How do you get an antibody to grip a surface made mostly of charges? Our site on janus-B (janB), a sex-regulated protein from Drosophila pseudoobscura pseudoobscura, is crowded with flexible lysines and acidic side chains, all quite comfortable in water. A binder has to repay them for any water it displaces.

The target sequence was: MKILNCFSLIGQCAKPILRTYTSPAADLLKLPRVDIKEGKLRYLLLSVYIHGETKHARTVVRGWNTDSHDDIYYKNVRAMEKLGLCTKCLGGGKMDNDESARKIKIHGSCKTFGAANHHKTKEILLSSSKYKNFNITVKK

We started from this antibody Fv: VH: EVQLVESGGGLVKPGGSLRLSCAASGFTFSDYAMSWVRQTPEKRLEWVATISSGGSWTYFPDSVQGRFTISRDNAKNSLYLQMNSLRAEDTAVYYCTRDEYGDYEGFDYWGQGTTVTVSS VL: DIVMTQTPLSLSVTPGQPASISCKSSQSLLDSDGKTYLNWYLQKPGQSPQLLIYEVSNRFSGVPDRFSGSGSGTDFTLKISRVEAEDVGVYYCMQGTHFPYTFGGGTKVEIK

Predicted structure:
């Protein structure tokens, strides 16, 4: 199963949950561009958007200490659905995130979603305040 | 050398329960999503359940949602299907399948099957 | 649910002659990623199903080149260029583009 489309692939980009005082557009702009754990992790590059509004998608990096890329994907899809947002996976890989040494190595791929554009991932990491001063390398 | 071996099939009365097992070998089990597919006596194939490679996500068609539970133990290379509230229409051969993502969507390797008969 | 319709229901073929099986889906199987997740399986007598063709036209490992798949959108075809005795069994198409996954009703291929 290829999980590339929020609504049609898993049937879960669905009904609004109890609405807060925020809108999906506001929630999209407030999403962290980077949410990764320390250590050896799997990561996904995700496009997040308001359902039907793909031209204003926001690309985010999500990395987790788990043995499955699918687990990262589903957790993020569920979180985005609660905000009224849809998610498309742009690929994945692995990271070695050594925060004490301020080094990140990006490599590998995801069987389900293929390899992410690791250079785009690096670009996003360097745009964040936490990782802007890290030595970030992409391994061939 | 991929091998999938199902067990636990048998005869059960309507409303009963049964637990199927699948032993996997010849590949890194924790890298793959796994599925159950059943074949009815009329020889129709029907997808029954999928579990993600890490076990966090499960998917079911409406026909079994709420009655069947899929689980895995990656340390034991084992896949399970718990079937509750069984109905006559659940009578089938149940296949353990490897669900390959990426290059193809669907079931690349199949076990030999285990037979479940739901009959009064 | 996506209905997968196979024709013919059965096929009796002289050895060495070609065979062609049609599979039609009730909706397009073209995914938003540009790929079409249409697979073909063969179940030989007394055996479990085995993958032959994935993503319309790609042969799975170990599948002879006399098997070929083609099609797009809603219309798909499996061809066997020269049917051999080991090719007898029931052929199923299956779609993985839309949830839930669904199979065709099967096409039985026999040698006459």
């Amino acid at each position: 199963m290829k999980i590339l489309n929020c609504f049609s692939l898993i049937g879960q980009c669905a009904k609004p949950i109890l609405r807060t005082y925020t809108s999906p557009a506001a929630d999209l702009l407030k999403l962290p561009r980077v949410d990764i754990k320390e250590g050896k992790l799997r990561y996904l590059l995700l496009s997040v958007y308001i359902h039907g509004e793909t031209k204003h998608a926001r690309t985010v990096v999500r990395g987790w200490n788990t043995d499955s890329h699918d687990d990262i994907y589903y957790k993020n899809v569920r979180a985005m659905e609660k905000l009224g947002l849809c998610t498309k996976c742009l690929g994945g890989g692995k990271m070695d995130n050594d925060e004490s040494a301020r080094k990140i190595k990006i490599h590998g791929s995801c069987k389900t979603f293929g390899a992410a554009n690791h250079h785009k991932t690096k670009e996003i990491l360097l745009s964040s305040s936490k990782y802007k001063n890290f030595n970030i390398t992409v391994k061939k | 050398e991929v091998q999938l071996v199902e067990s636990g099939g048998g005869l059960v009365k309507p409303g009963g329960s049964l637990r199927l097992s699948c032993a996997a070998s010849g590949f890194t089990f924790s890298d793959y999503a796994m599925s159950w597919v059943r074949q009815t006596p009329e020889k129709r194939l029907e997808w029954v359940a999928t579990i993600s490679s890490g076990g966090s996500w499960t998917y079911f068609p409406d026909s079994v949602q709420g009655r069947f539970t899929i689980s895995r133990d990656n340390a034991k290379n084992s896949l399970y299907l718990q079937m509750n509230s069984l109905r006559a229409e659940d009578t089938a051969v149940y296949y353990c399948t490897r669900d390959e993502y990426g290059d193809y969507e669907g079931f690349d390797y199949w076990g030999q099957g285990t037979t479940v008969t739901v009959s009064s | 649910d996506i209905v997968m319709t196979q024709t013919p229901l059965s096929l009796s073929v002289t050895p060495g002659q070609p065979a062609s099986i049609s599979c039609k889906s009730s909706q397009s199987l073209l995914d938003s990623d540009g790929k079409t997740y249409l697979n073909w399986y063969l179940q030989k007598p007394g055996q479990s199903p085995q993958l032959l063709i994935y993503e319309v036209s790609n042969r799975f490992s170990g599948v002879p080149d006399r098997f070929s798949g083609s099609g797009s959108g809603t219309d798909f075809t499996l061809k066997i260029s020269r049917v051999e005795a080991e090719d007898v069994g029931v052929y199923y198409c299956m779609q993985g583009t839309h949830f839930p996954y669904t199979f065709g009703g099967g096409t039985k291929v026999e040698i006459k």

All structures and shifts in binding here were computed, and none was measured. A script chose the changes, and each candidate was compared with the reference, the best design up to that point. Binder residues carry VH or VL and are numbered sequentially along each chain, not by an antibody scheme.

We began with VH W57Y and VL K35N. The starting design had no reliable pose, so what the old residues touched was unknown. The predicted complex was likely no tighter than the reference's and just as poorly defined, so neither change was kept.

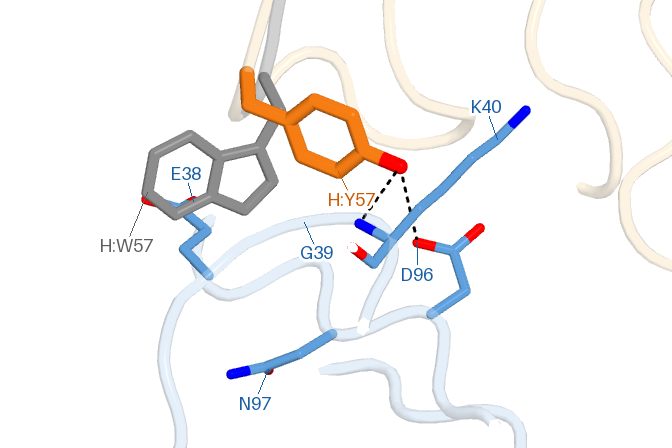
VH W57Y is shown near target Glu38, Lys40 and Asp96, with the old side chain gray, the new one orange and target residues blue. Each close-up shows one of several predicted models, with close polar atoms joined by dashes; the text counts only contacts that most of the models share.

Next came VH T50Y/S53Y/W57Y/Y104W, again with no known prior contacts. With these applied, predicted binding was enhanced, and this became the reference. Extra aromatic surface may have helped, but the pose remained too uncertain to say how.

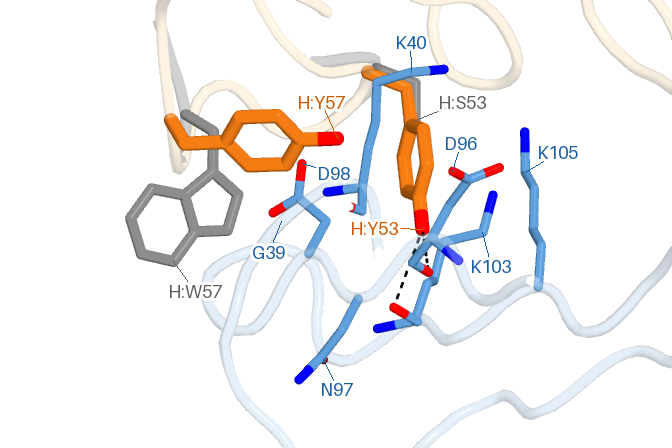
VH W57Y/S53Y is shown with target Asp96, Asp98, Lys103 and Lys105.

Onto that unsettled interface went VH A33S/Y101W and VL Y101W. The calculation suggested far better binding, and all three were kept. Now there was a credible pose. VH Trp101, in CDR-H3, lay against target Lys105 and Lys139, its backbone hydrogen-bonded to the latter. VL Trp101 only grazed target Lys40, and VH Ser33 made no lasting contact. An indole suits the hydrocarbon stems of lysines, so VH Trp101 was the likeliest contributor, although it was not tested alone.

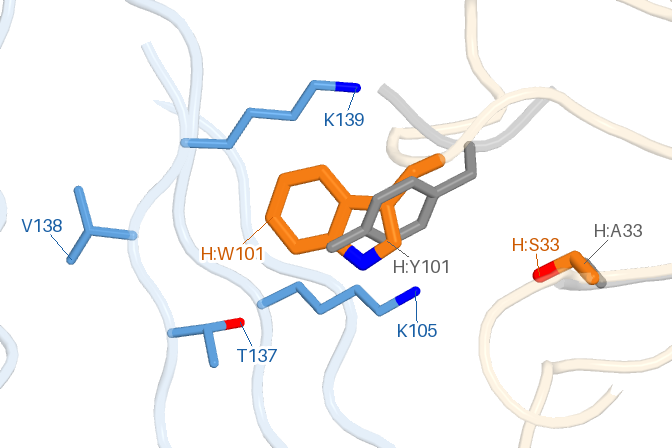
VH Y101W/A33S is shown with target Lys105 and Lys139.

Then consider VH S30Q/Y53W/W101Q. VH Ser30 had brushed target Lys103, and VH Trp101 had leaned on its two lysines. VH Tyr53, in CDR-H2, had covered target Asp96, Asp98, Lys103 and Lys105, hydrogen-bonding to the backbones of Asp96 and Lys103. The changes were roughly neutral for predicted binding and were dropped. VH Trp53 covered the same patch, VH Gln101 still reached target Lys105, and VH Asp103 replaced VH Glu100 in a salt bridge to target Lys139. Gains and losses perhaps cancelled.

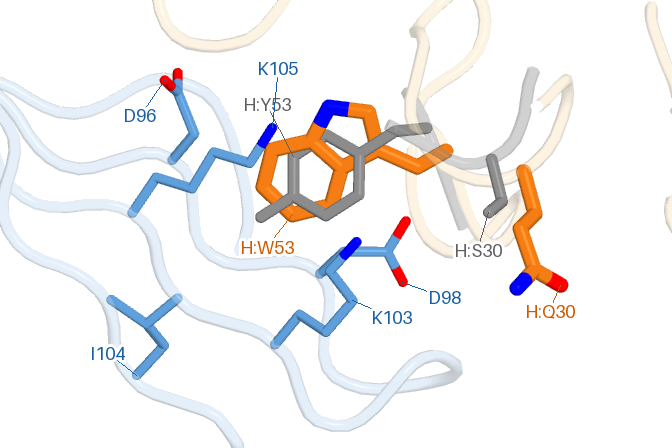
VH Y53W/S30Q appears beside target Asp96, Asp98, Lys103 and Lys105.

VH S33T/T97A/D99E altered three residues with no regular target contact. This candidate probably bound worse, though the prediction left some doubt, and the reference stayed. VH Glu99 gained a salt bridge to target Lys40, while VH Glu100 lost its bridge to target Lys139. One ion pair had apparently just been traded for another.

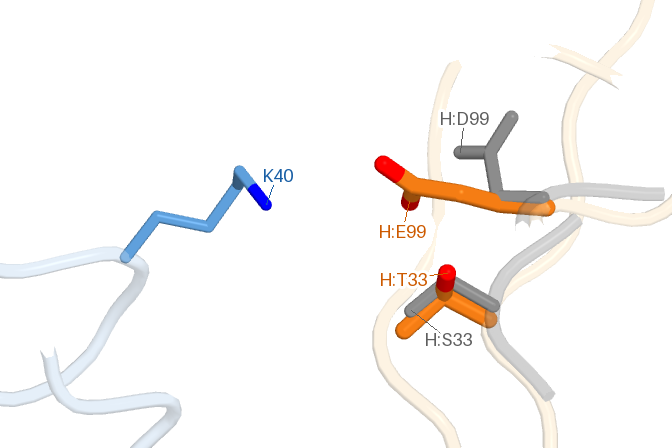
VH D99E/S33T is drawn with target Lys40.

VH W101T with VL D33L replaced both the indole on target Lys105 and Lys139 and a CDR-L1 carboxylate paired with target Lys94. When these were introduced, predicted binding declined sharply, and they were discarded. No dependable pose remained, possibly because each chain had lost an anchor.

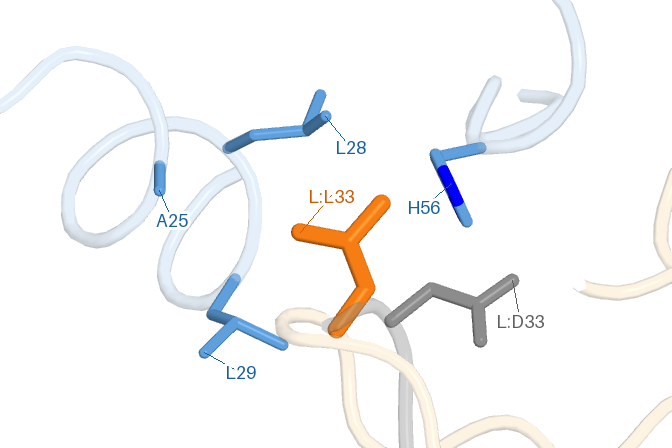
VL D33L is overlaid in the candidate's pose near target Ala25, Leu28, Leu29 and His56.

VH T97A/D99Y/G106A with VL M94W involved no residue that consistently touched janB. The modelled complex was tighter, and this became the reference. Of the new residues, only VH Tyr99 reached the target, skimming Lys40. Elsewhere, VH Ser56 gained a hydrogen bond to target Ser100, and VH Trp101 met target Ile106, hinting at an indirect effect on how the loops sat.

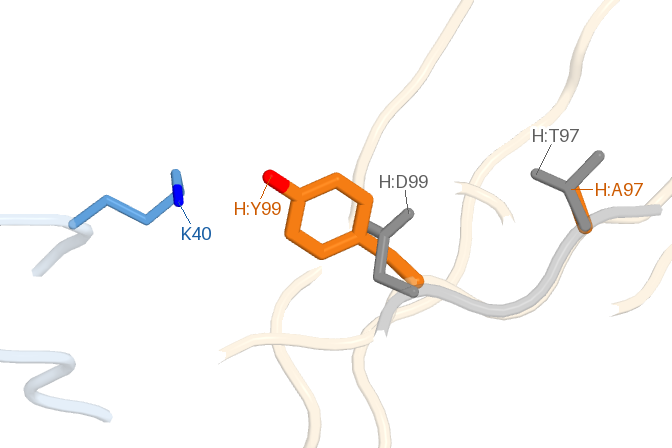
VH D99Y/T97A is shown with target Lys40.

Now take VH W101S/D103E/E105S. VH Trp101 by then rested against target Lys94, Met95, Asp96, Lys105, Ile106, His107 and Lys139. VH Asp103 grazed target Lys140, and VH Glu105 formed a salt bridge with target Lys40. With these applied, predicted binding was greatly reduced, and the reference stood. The pose became uncertain, presumably because serines could replace neither a broad ring nor a charge.

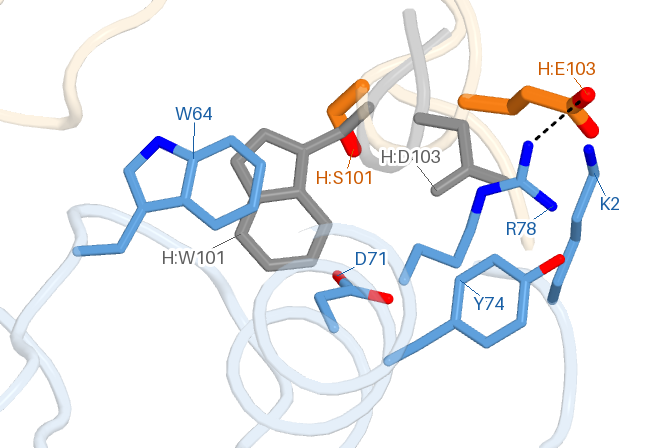
VH W101S/D103E is overlaid in the candidate's pose near target Trp64, Asp71, Tyr74 and Arg78.

VH Y53Q/S56Y/G102D followed. VH Tyr53 had occupied its patch around target Asp96 and Lys103, VH Ser56 had hydrogen-bonded to target Glu38 and Ser100, and VH Gly102 had lightly touched target His107 and Lys139. Modelling suggested far poorer binding, and nothing was kept. With no trustworthy pose, lost ring contact, crowding and a misplaced charge all remained possible causes.

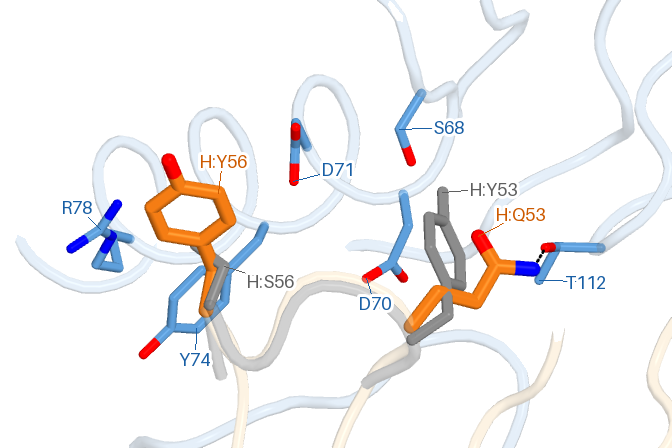
VH Y53Q/S56Y is overlaid in the candidate's pose near target Ser68, Asp70, Asp71 and Tyr74.

VH S35N/W104L came with the reversion VL W94M, all at positions without stable target contact. The changes helped predicted binding and were carried forward. The new residues also stayed off the target, but VH Tyr99 gained a hydrogen bond to target Lys40, and VH Ser56 one to the backbone of target Glu99. Meanwhile VH Asp31 lost its links to target Lys103 and Lys105. This mixed exchange offered no clear explanation.

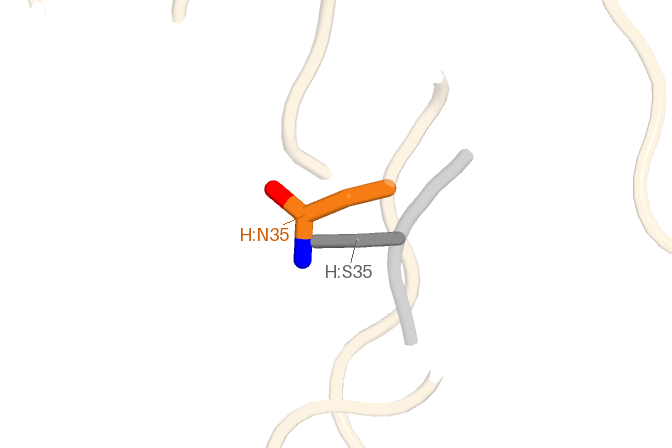
VH S35N is shown with no target residue close enough to draw.

VH E100Y/D103E changed two CDR-H3 acids that then had no steady partner on janB. With these in place, the binder was expected to bind worse, and the reference stayed. VH Tyr100 found no partner, and VH Glu103 just reached target His107 and Lys140. VH Asp31 regained its links, but VH Ser56 and Tyr99 lost hydrogen bonds, which may have cost more.

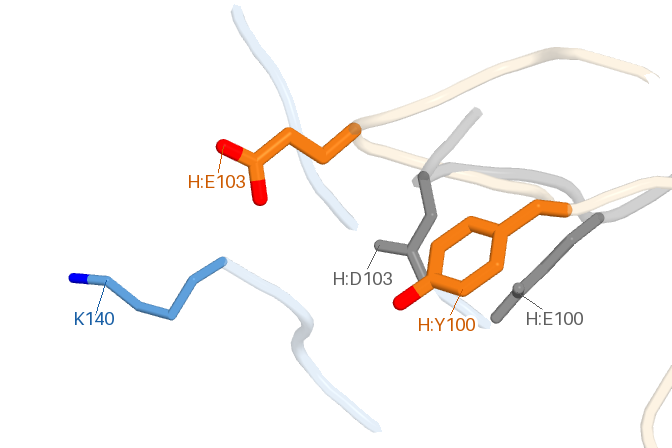
VH D103E/E100Y appears with target Lys140.

In CDR-L3, VL H98R/F99Y replaced a histidine hydrogen-bonded to target Asp67 and a phenylalanine resting on target Lys40. When these were introduced, predicted binding held about steady, and they were not kept. VL Arg98 made a salt bridge to that aspartate, and VL Tyr99 a hydrogen bond to that lysine. Such polar contacts may only have repaid the cost of shedding water.

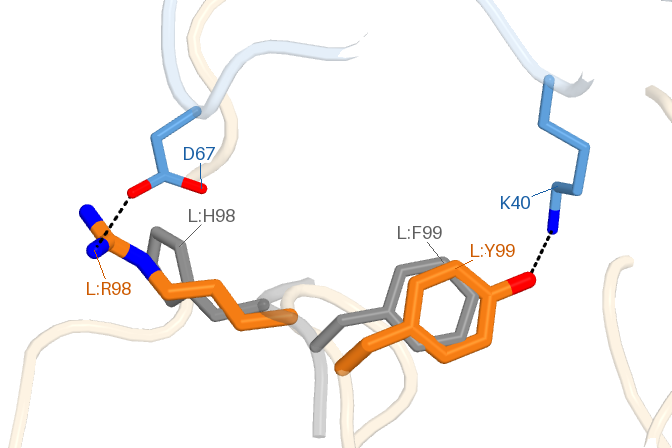
VL H98R/F99Y is drawn with target Lys40 and Asp67.

VL T97E changed a threonine in faint contact with target Arg42 and Asp67. The computed complex was about as tight as before, so the reference stood. VL Glu97 paired with target Arg42, but VH Ser56 and Tyr57 lost contacts, perhaps offsetting the benefit.

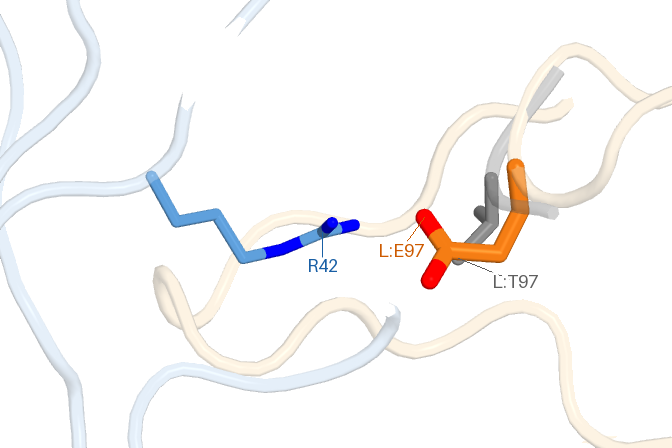
VL T97E is shown beside target Arg42.

VH D103E was then combined with VL G96S, where neither old residue had a persistent target contact. With both applied, modelled binding was enhanced, giving a new reference. VH Glu103 brushed target His107, and VL Ser96 had no regular partner. VH Asp31 recovered its links to target Lys103 and Lys105, but it had also done so in the three preceding candidates, so the contacts left this gain unexplained.

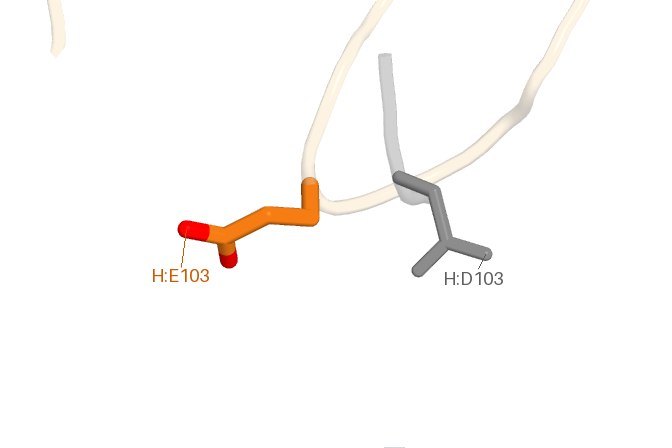
VH D103E is shown with no target residue within drawing distance.

VH G54N replaced a CDR-H2 glycine whose backbone hydrogen-bonded to target Asp98 and Ser100. The calculation suggested far poorer binding, and the glycine stayed. This change alone was enough to lose a well-defined pose. The turn probably needed glycine's backbone freedom, or had no room for asparagine.

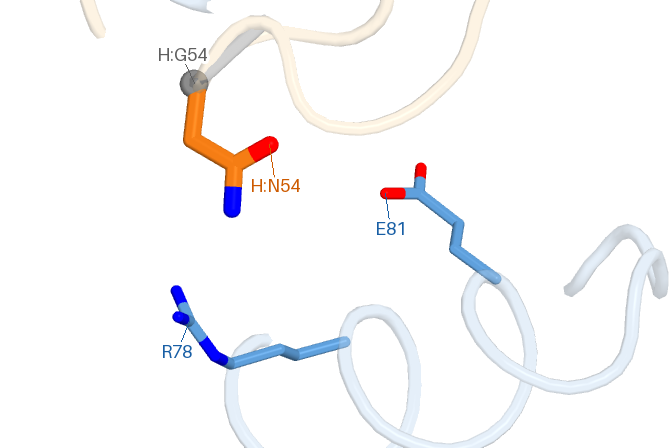
VH G54N is overlaid in the candidate's pose near target Arg78 and Glu81.

For VH N35S with VL S96D/F99Y, only VL Phe99 had been in steady contact, against target Lys40. The changes hurt predicted binding and were dropped. VL Tyr99 scarcely reached that lysine, and VH Tyr53 lost its hydrogen bond to the backbone of target Asp96. Since VL F99Y had appeared in a neutral candidate, the two changes without target contacts may have mattered too.

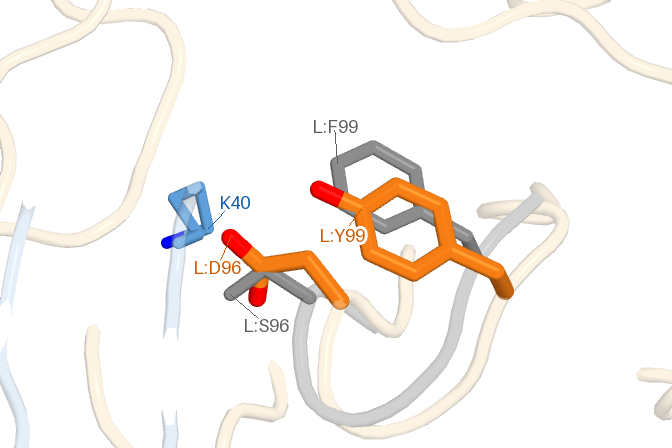
VL F99Y/S96D appears with target Lys40.

VL T97E came up again, with the threonine now grazing only target Arg42. With it in place, the binder was predicted to bind better, and it was kept. The salt bridge to that arginine formed again, although VH Tyr57, Tyr59 and Trp101 lost contacts with target Lys40. The same change had been neutral before VH D103E and VL G96S, so its value evidently depended on its surroundings.

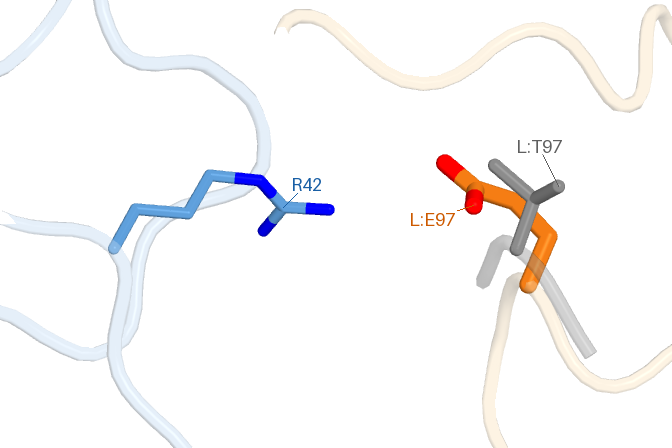
VL T97E is drawn next to target Arg42.

That candidate was the best overall, with a confidently modelled interface and far better predicted binding than the start: VH: EVQLVESGGGLVKPGGSLRLSCAASGFTFSDYSMNWVRQTPEKRLEWVAYISYGGSYTYFPDSVQGRFTISRDNAKNSLYLQMNSLRAEDTAVYYCARYEWGELEAFDYWGQGTTVTVSS VL: DIVMTQTPLSLSVTPGQPASISCKSSQSLLDSDGKTYLNWYLQKPGQSPQLLIYEVSNRFSGVPDRFSGSGSGTDFTLKISRVEAEDVGVYYCMQSEHFPWTFGGGTKVEIK

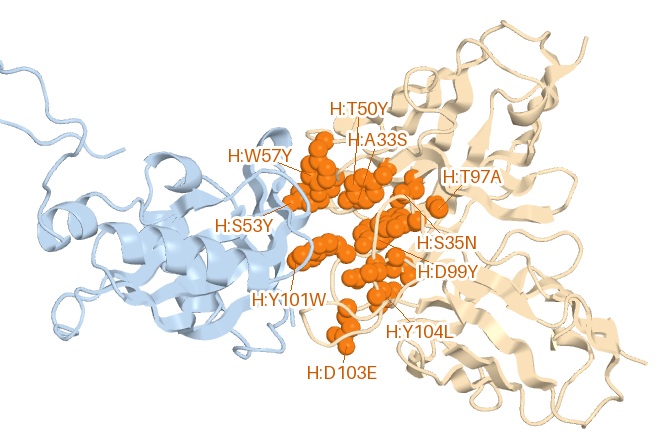
The whole final complex shows janB in pale blue and the binder in pale orange, with side chains that differ from the start as orange spheres.

So what did janB want from a binder? The predictions favored aromatic rings laid across its strands: VH Trp101 among target Lys94, Lys105, His107 and Lys139, and VH Tyr53 over target Asp96, Asp98, Lys103 and Lys105. Glutamine at VH 101 and tryptophan at VH 53 were tolerated in one combination. Beside these rings, they favored a compact turn, VH Ser52, Gly54, Gly55 and Ser56, hydrogen-bonding to target Asp98, with VH Tyr57 against target Glu38 and Gly39.

Around that core, they favored acids facing the target's bases: VH Asp31 to Lys103, VH Glu100 to Lys139, VH Glu105 to Lys40, VL Asp31 and Asp33 to Lys94, and VL Asp31 and Glu97 to Arg42. VH Tyr99 and VL Phe99 also met target Lys40.

The clearest thing to avoid was asparagine in place of VH Gly54. The predictions also strongly disfavored combinations that shrank VH Trp101 while removing a paired acid, or that removed the ring at VH 53 while enlarging VH Ser56 and Gly102. They favored keeping the rings, the turn and the paired acids together, and an extra salt bridge did not guarantee a gain.